Interviewer: The target is a DinB-like domain-containing protein from Chitinophaga.

Target sequence: MLLAEGGNNSLLQGVTINENLFKESDKWFVMELLKWSERHFQFGYTPAYIPFFIERLRATAPRLDEMTVLVSEDLMEIREGGKWSVKEHIGHLSDIEILHDSRLEDLQSGHELRPGDPDNKATWAAHYNQYPINEMIYHFRQLRDNFIKRVEHFPVAVLEKKSLHPRLGQELSLADFLYFVAEHDNHHLTFIAALLRPYLP

Starting nanobody, numbered sequentially: QVQLQESGGGLVQAGGSLRLSCAASGSISNIFAMGWYRQAPGKLRELVAAIRPGLPPIYADSVKGRFTISRDNAKNTVYLQMNSLKAEDTAVYYCNAKTYIGLLRDDYWGQGTQVTVSS

The two are predicted to dock like this:
């Protein structure tokens, strides 16, 4: 039961698609959202895709800013059912950026990607509900800008090197990794949007 | 820094009207949005209406068709015309202004003005 601590590893409690949920609600946000750990990926992007994925990565912080600009602070601190608040999702994006940044070194060398923390202990320990949303988004934006700068200076000679993702069991290049990061951003944006939708016009 | 001065709250019977005013002063050139929020006892502070230059006003679903936000640019003042008031509109109403300085967004709040709708 207690795998609902705001991480993707809180999973697999027998949730099935319930056709009655669709009939009882016209709103998509009451559906159970796919867990990150259940995502499957098709990799194989060439370096030609890198600029397109960079623009997705560049857009995350502005999107967070627009989604939250009219929302009161206390609304963004609500935990429903032991799940993360809006602030905790945003804080998690900052926590995981440290991992993304370190994995650029693994990709450059062709070494296996270092693993993440499936329990997201850093997110829970940070107490993100105590921080102002504007400072949290500003902090994430600074981390992401630095990550993008490092990507833009990635050595050309190693752009097609591949590293094994240990959880997925798949090899991925820098292009694939940027796609994976962009999809992770979208996962949390989707959860944030679902949390905010009942309170926005 | 931005200072906000609210006025216009009070007691009114259901079905009546009130007009709230909020004048902004100080570093107003960085303001990109102004609006009204409200908070009833035991409830969260919620958006009522917001206005951004060049964009249509935004309203909470609960007030659409009854409330109108407008702005007098010469006075740097926003107004909330509240018509057909209901008991559920009873709350403290807060004026808000939002600024950007570089990448940093800030909020400024008025002290709040009580609106009480008697049934």

Designer: All structures and changes in binding here are a computational model's predictions, not measurements.

Interviewer: The first trial is K98Y, in the binder's CDR3. What does Lys98 touch, and how does tyrosine fare?

Designer: Lys98 hydrogen-bonds to the backbone of target Val69 and lies against Val69 and Leu70. Tyrosine is predicted to be very harmful, leaving no reliable binding pose. A rigid ring probably cannot follow lysine's path to that backbone.

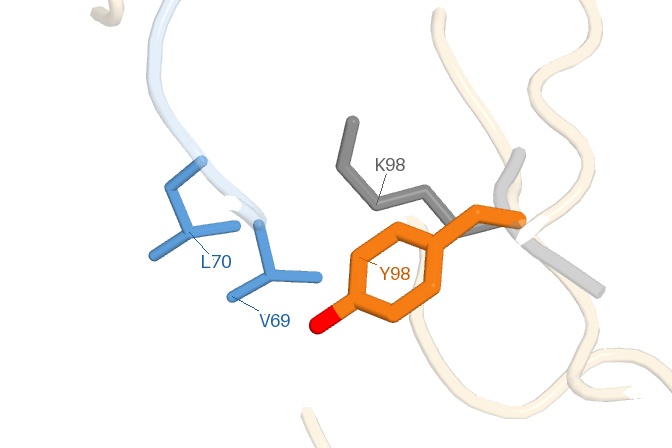
K98Y overlaid on the parent's pose near Val69 and Leu70, with the old side chain gray, the new one orange and target residues blue. Dashes in these pictures mark polar contacts in a single prediction; the text counts only contacts that most of the models share.

Interviewer: What about L104V, also in CDR3?

Designer: Leu104 only grazes target Asn134 and Tyr138. Valine is expected to give a much weaker binder, with no dependable pose. Such light contacts don't explain that, though branching next to the backbone might distort the loop.

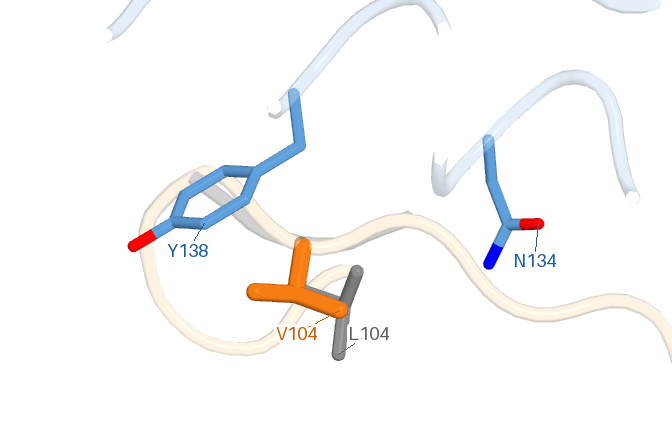
L104V beside target Asn134 and Tyr138.

Interviewer: And K98M, at the lysine that meets target Val69 and Leu70?

Designer: It is predicted to weaken binding greatly, and the complex becomes uncertain. Methionine is similarly slender but cannot donate a side-chain hydrogen bond, so shape alone seems insufficient.

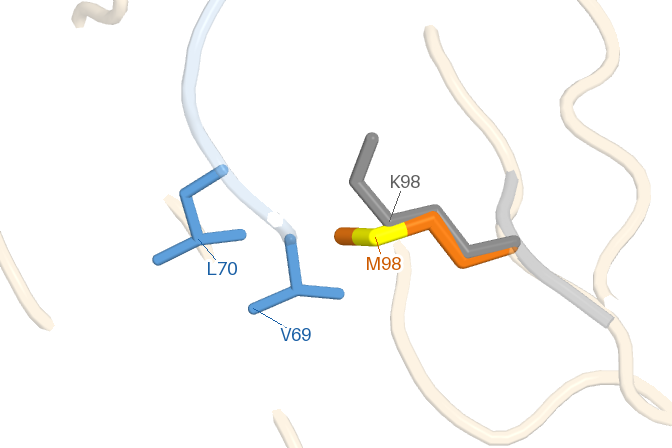
K98M overlaid on the parent's pose, with target Val69 and Leu70.

Interviewer: R52K exchanges one positive residue for another in CDR2.

Designer: Arg52 forms a salt bridge with target Glu66. Lysine is predicted to be very harmful, and no convincing pose emerges. The bridge may depend on arginine's longer reach and broad, flat tip as well as its charge.

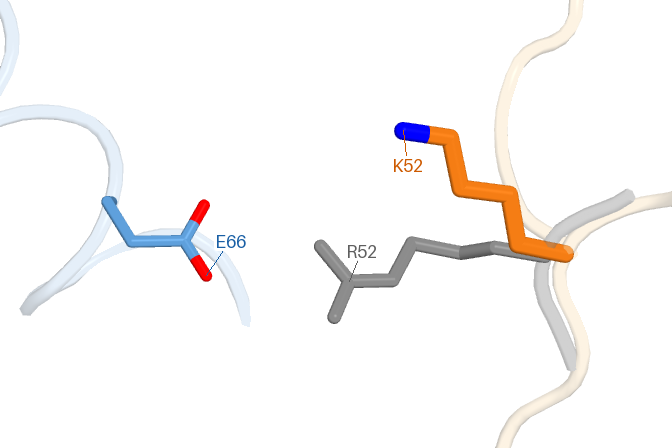
R52K overlaid on the parent's pose, with target Glu66.

Interviewer: How does the same exchange go in CDR3, with R105K?

Designer: Arg105 makes a salt bridge with target Asp65 and hydrogen-bonds to its backbone and to Thr68. It also rests on Val69, while its own backbone bonds to Asn134. The lysine variant is expected to be a far weaker binder and has no trustworthy pose. An amine probably cannot span the partners that arginine's guanidinium group can.

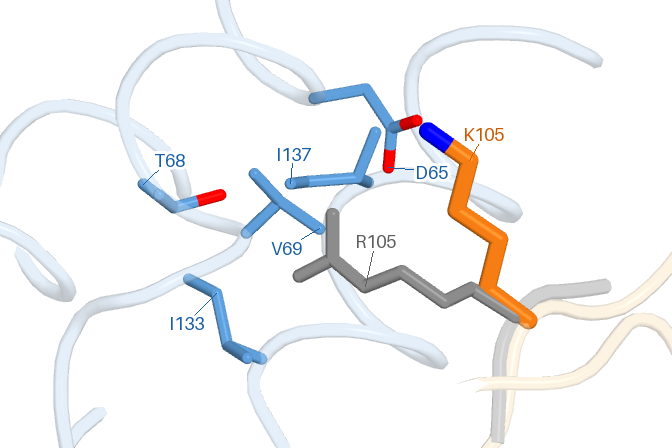
R105K overlaid on the parent's pose, with target Asp65, Thr68, Val69, Ile133 and Ile137.

Interviewer: Then R105N, replacing that arginine and its bonds to target Asp65 and Thr68?

Designer: Asparagine is predicted to weaken binding sharply, again without a settled pose. It can hydrogen-bond, but it is neutral and likely too short for this network.

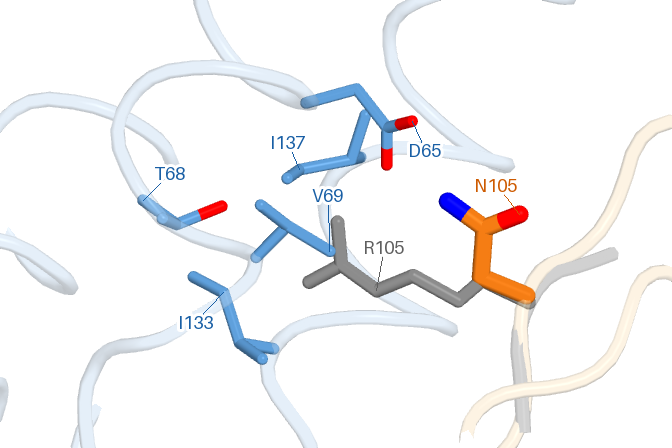
R105N overlaid on the parent's pose, with target Asp65, Thr68, Val69, Ile133 and Ile137.

Interviewer: L103D puts an acid into CDR3. What happens?

Designer: Leu103 sits against target Tyr138 and Arg141. The mutation is predicted to be helpful, and this variant becomes the parent. Asp103 keeps both contacts, and its negative charge plausibly suits Arg141, despite the like charge of target Asp145 nearby.

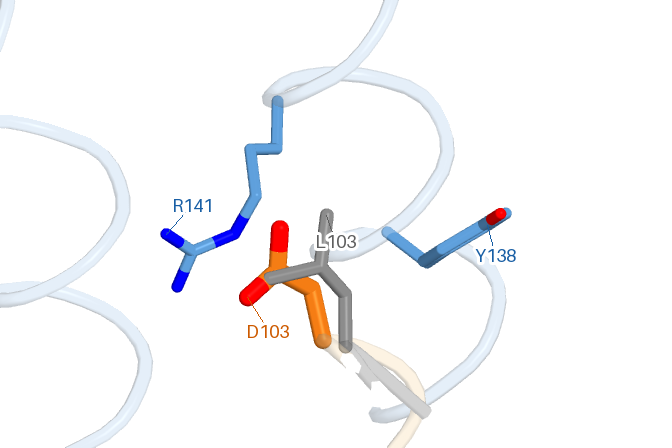
L103D beside target Tyr138 and Arg141.

Interviewer: What does A50S do in CDR2?

Designer: Ala50 touches target Leu70. Adding a hydroxyl is predicted to be very harmful, with no clear placement of the binder. Burying a polar group against leucine without a hydrogen-bond partner could be the cost.

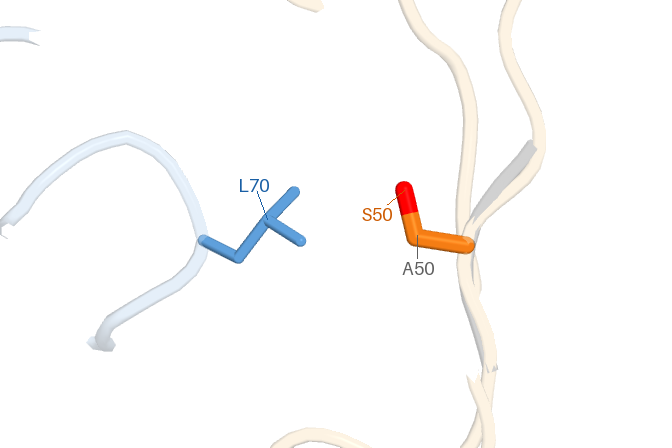
A50S overlaid on the parent's pose, with target Leu70.

Interviewer: And Y100L, in CDR3?

Designer: Tyr100 lies against target Asp65 and hydrogen-bonds to it. With leucine, the design is expected to be a much weaker binder, and its pose is unresolved. A purely hydrocarbon side chain cannot supply that bond, which may leave the acid poorly satisfied.

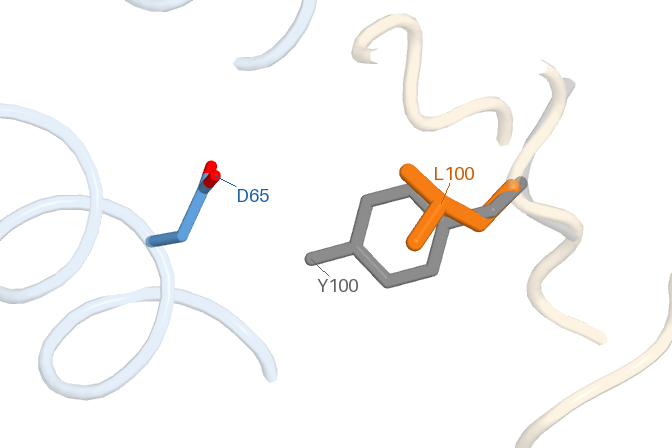
Y100L beside target Asp65.

Interviewer: D106L removes a charge from the same loop.

Designer: Asp106 hydrogen-bonds to target Asn134. Leucine is predicted to strengthen binding, so it joins Asp103 in the parent. Leu106 merely brushes Asn134, and the contacts don't explain the gain. Perhaps shedding a negative charge helps on this rather acidic surface.

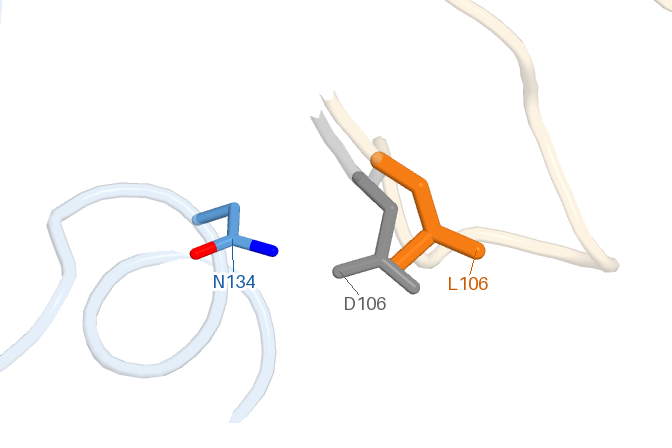
D106L beside target Asn134.

Interviewer: What happens with D103G?

Designer: In the current parent, Asp103 contacts target Tyr138 and Arg141 and now shows a salt bridge to Arg141, with Asp145 still close. Glycine is predicted to be harmful, so aspartate stays. Gly103 makes only faint contact with Tyr138. Losing the packing and the bridge apparently outweighs any relief from repulsion.

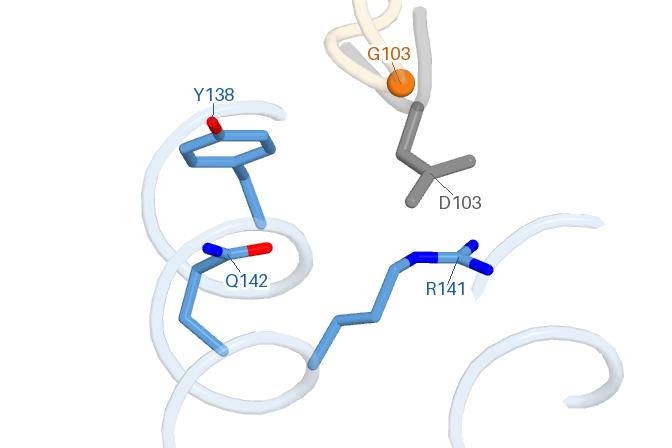
D103G beside target Tyr138, Arg141 and Gln142.

Interviewer: K98R keeps the charge where the binder meets target Val69 and Leu70.

Designer: A far weaker binder is expected, with no credible pose. As with tyrosine and methionine, the likely problem is losing a compact amine placed to bond with Val69's backbone. Arginine's wider tip may not fit.

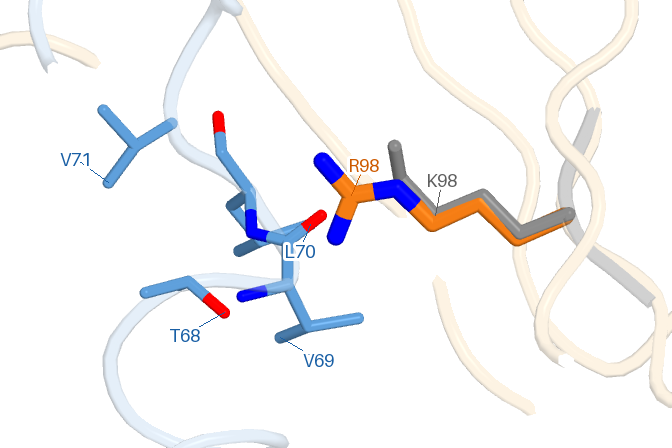
K98R overlaid on the parent's pose, with target Thr68, Val69, Leu70 and Val71.

Interviewer: How about R105D, reversing the charge that pairs with target Asp65?

Designer: That is predicted to be very harmful and leaves the docking uncertain. Aspartate would probably repel Asp65 and, like lysine and asparagine, it lacks the guanidinium group that seems to hold this site together.

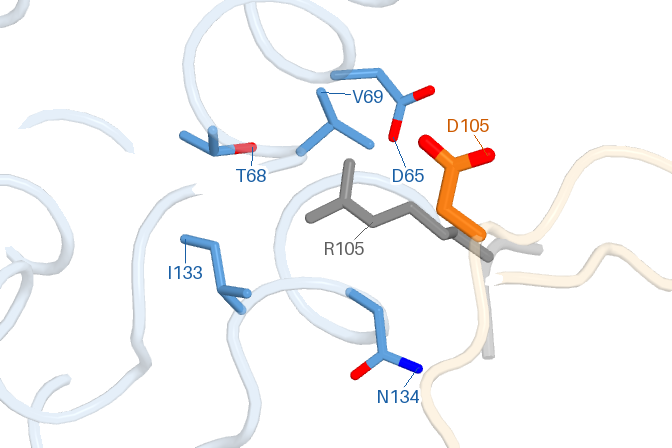
R105D overlaid on the parent's pose, with target Asp65, Thr68, Val69, Ile133 and Asn134.

Interviewer: I58V trims a carbon from a CDR2 side chain.

Designer: Ile58 nestles against target Leu70 and Pro201. The mutation is predicted to be helpful and is carried forward with Asp103 and Leu106. Val58 touches the same residues, so the contacts give no clear reason, although a smaller hydrophobic group might fit more comfortably.

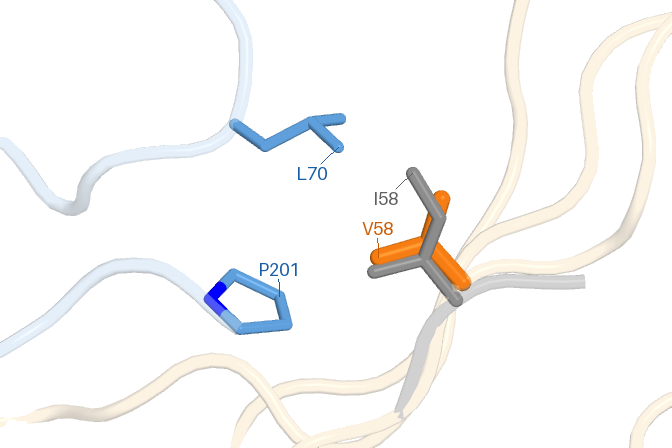
I58V beside target Leu70 and Pro201.

Interviewer: What of I101E, in CDR3?

Designer: Ile101 has no consistent contact with the target. Glutamate is predicted to be harmless but no improvement, so the parent is unchanged. Glu101 finds no lasting partner either. Elsewhere, the binder's framework Arg45 loses its packing against target Ser72 and its backbone hydrogen bond to Asp74, without evident cost.

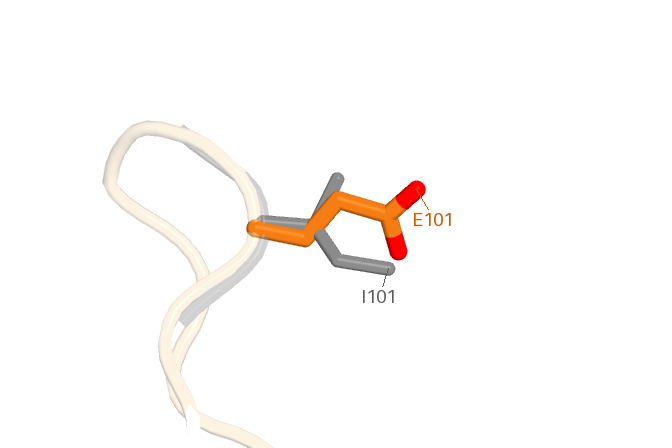
I101E, with no target residue near enough to draw.

Interviewer: And S29D, in CDR1?

Designer: Ser29 makes no sustained contact with the target. Predicted binding stays about the same, and the mutation is not kept. Asp29 also stays clear, presumably leaving its charge in solvent.

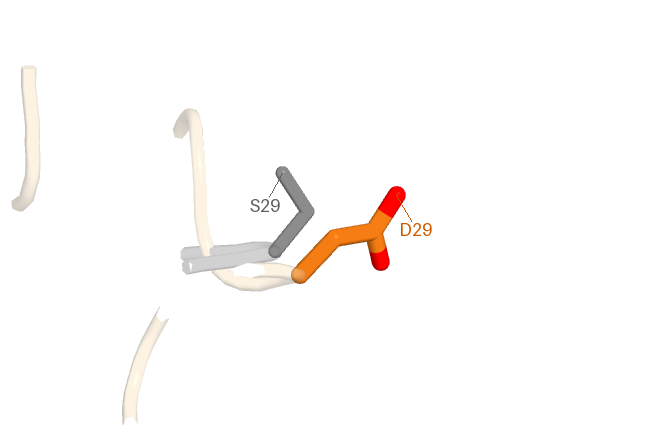
S29D, with no target residue near enough to draw.

Interviewer: How does K98V fare, replacing the lysine bonded to target Val69's backbone?

Designer: Valine is predicted to weaken binding severely, and no reliable pose is found. It is short and, like the other replacements, lacks the amine this spot appears to need.

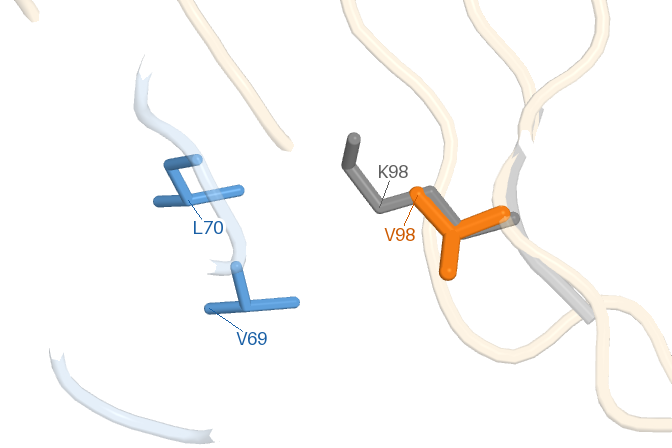
K98V overlaid on the parent's pose, with target Val69 and Leu70.

Interviewer: Which design comes out best overall?

Designer: The one carrying L103D, D106L and I58V. It is expected to be a much stronger binder than the starting nanobody, though its modelled interface is only moderately certain.

Final sequence: QVQLQESGGGLVQAGGSLRLSCAASGSISNIFAMGWYRQAPGKLRELVAAIRPGLPPVYADSVKGRFTISRDNAKNTVYLQMNSLKAEDTAVYYCNAKTYIGDLRLDYWGQGTQVTVSS

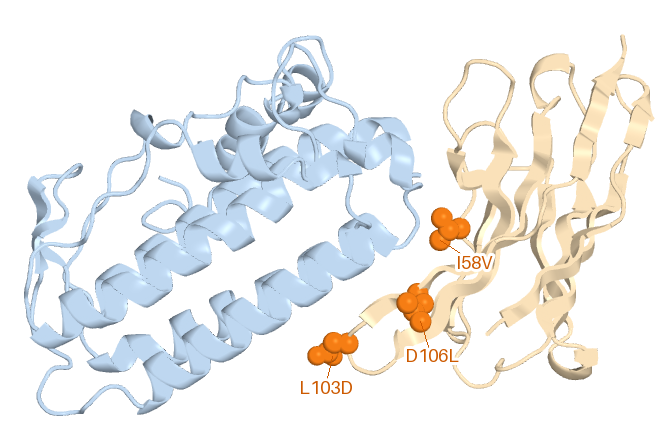
The whole final complex, with the target pale blue, the binder pale orange and the side chains that differ from the start as orange spheres.

Interviewer: So what does this target want from a binder?

Designer: The predictions favor precisely shaped polar side chains along the target's stretch from Asp65 to Leu70. Binder Arg105 and Tyr100 engage Asp65, Arg52 pairs with Glu66, and Lys98 reaches Val69's backbone. Every replacement tried at these positions is predicted to be very harmful, even exchanges between lysine and arginine.

Around target Leu70, they favor small nonpolar residues: alanine at binder position 50 and valine at 58. Binder Phe32 covers Val69, while framework Tyr37, Leu44, Arg45 and Leu47 contact the region from Leu70 to Ile78, though none of these is varied.

Toward target Tyr138 and Arg141, they favor aspartate at binder position 103 and leucine at 104, with leucine preferred to aspartate at 106 near Asn134. Avoid serine at 50, glycine at 103 and valine at 104. Acids at 29 and 101, off the interface, bring no predicted benefit.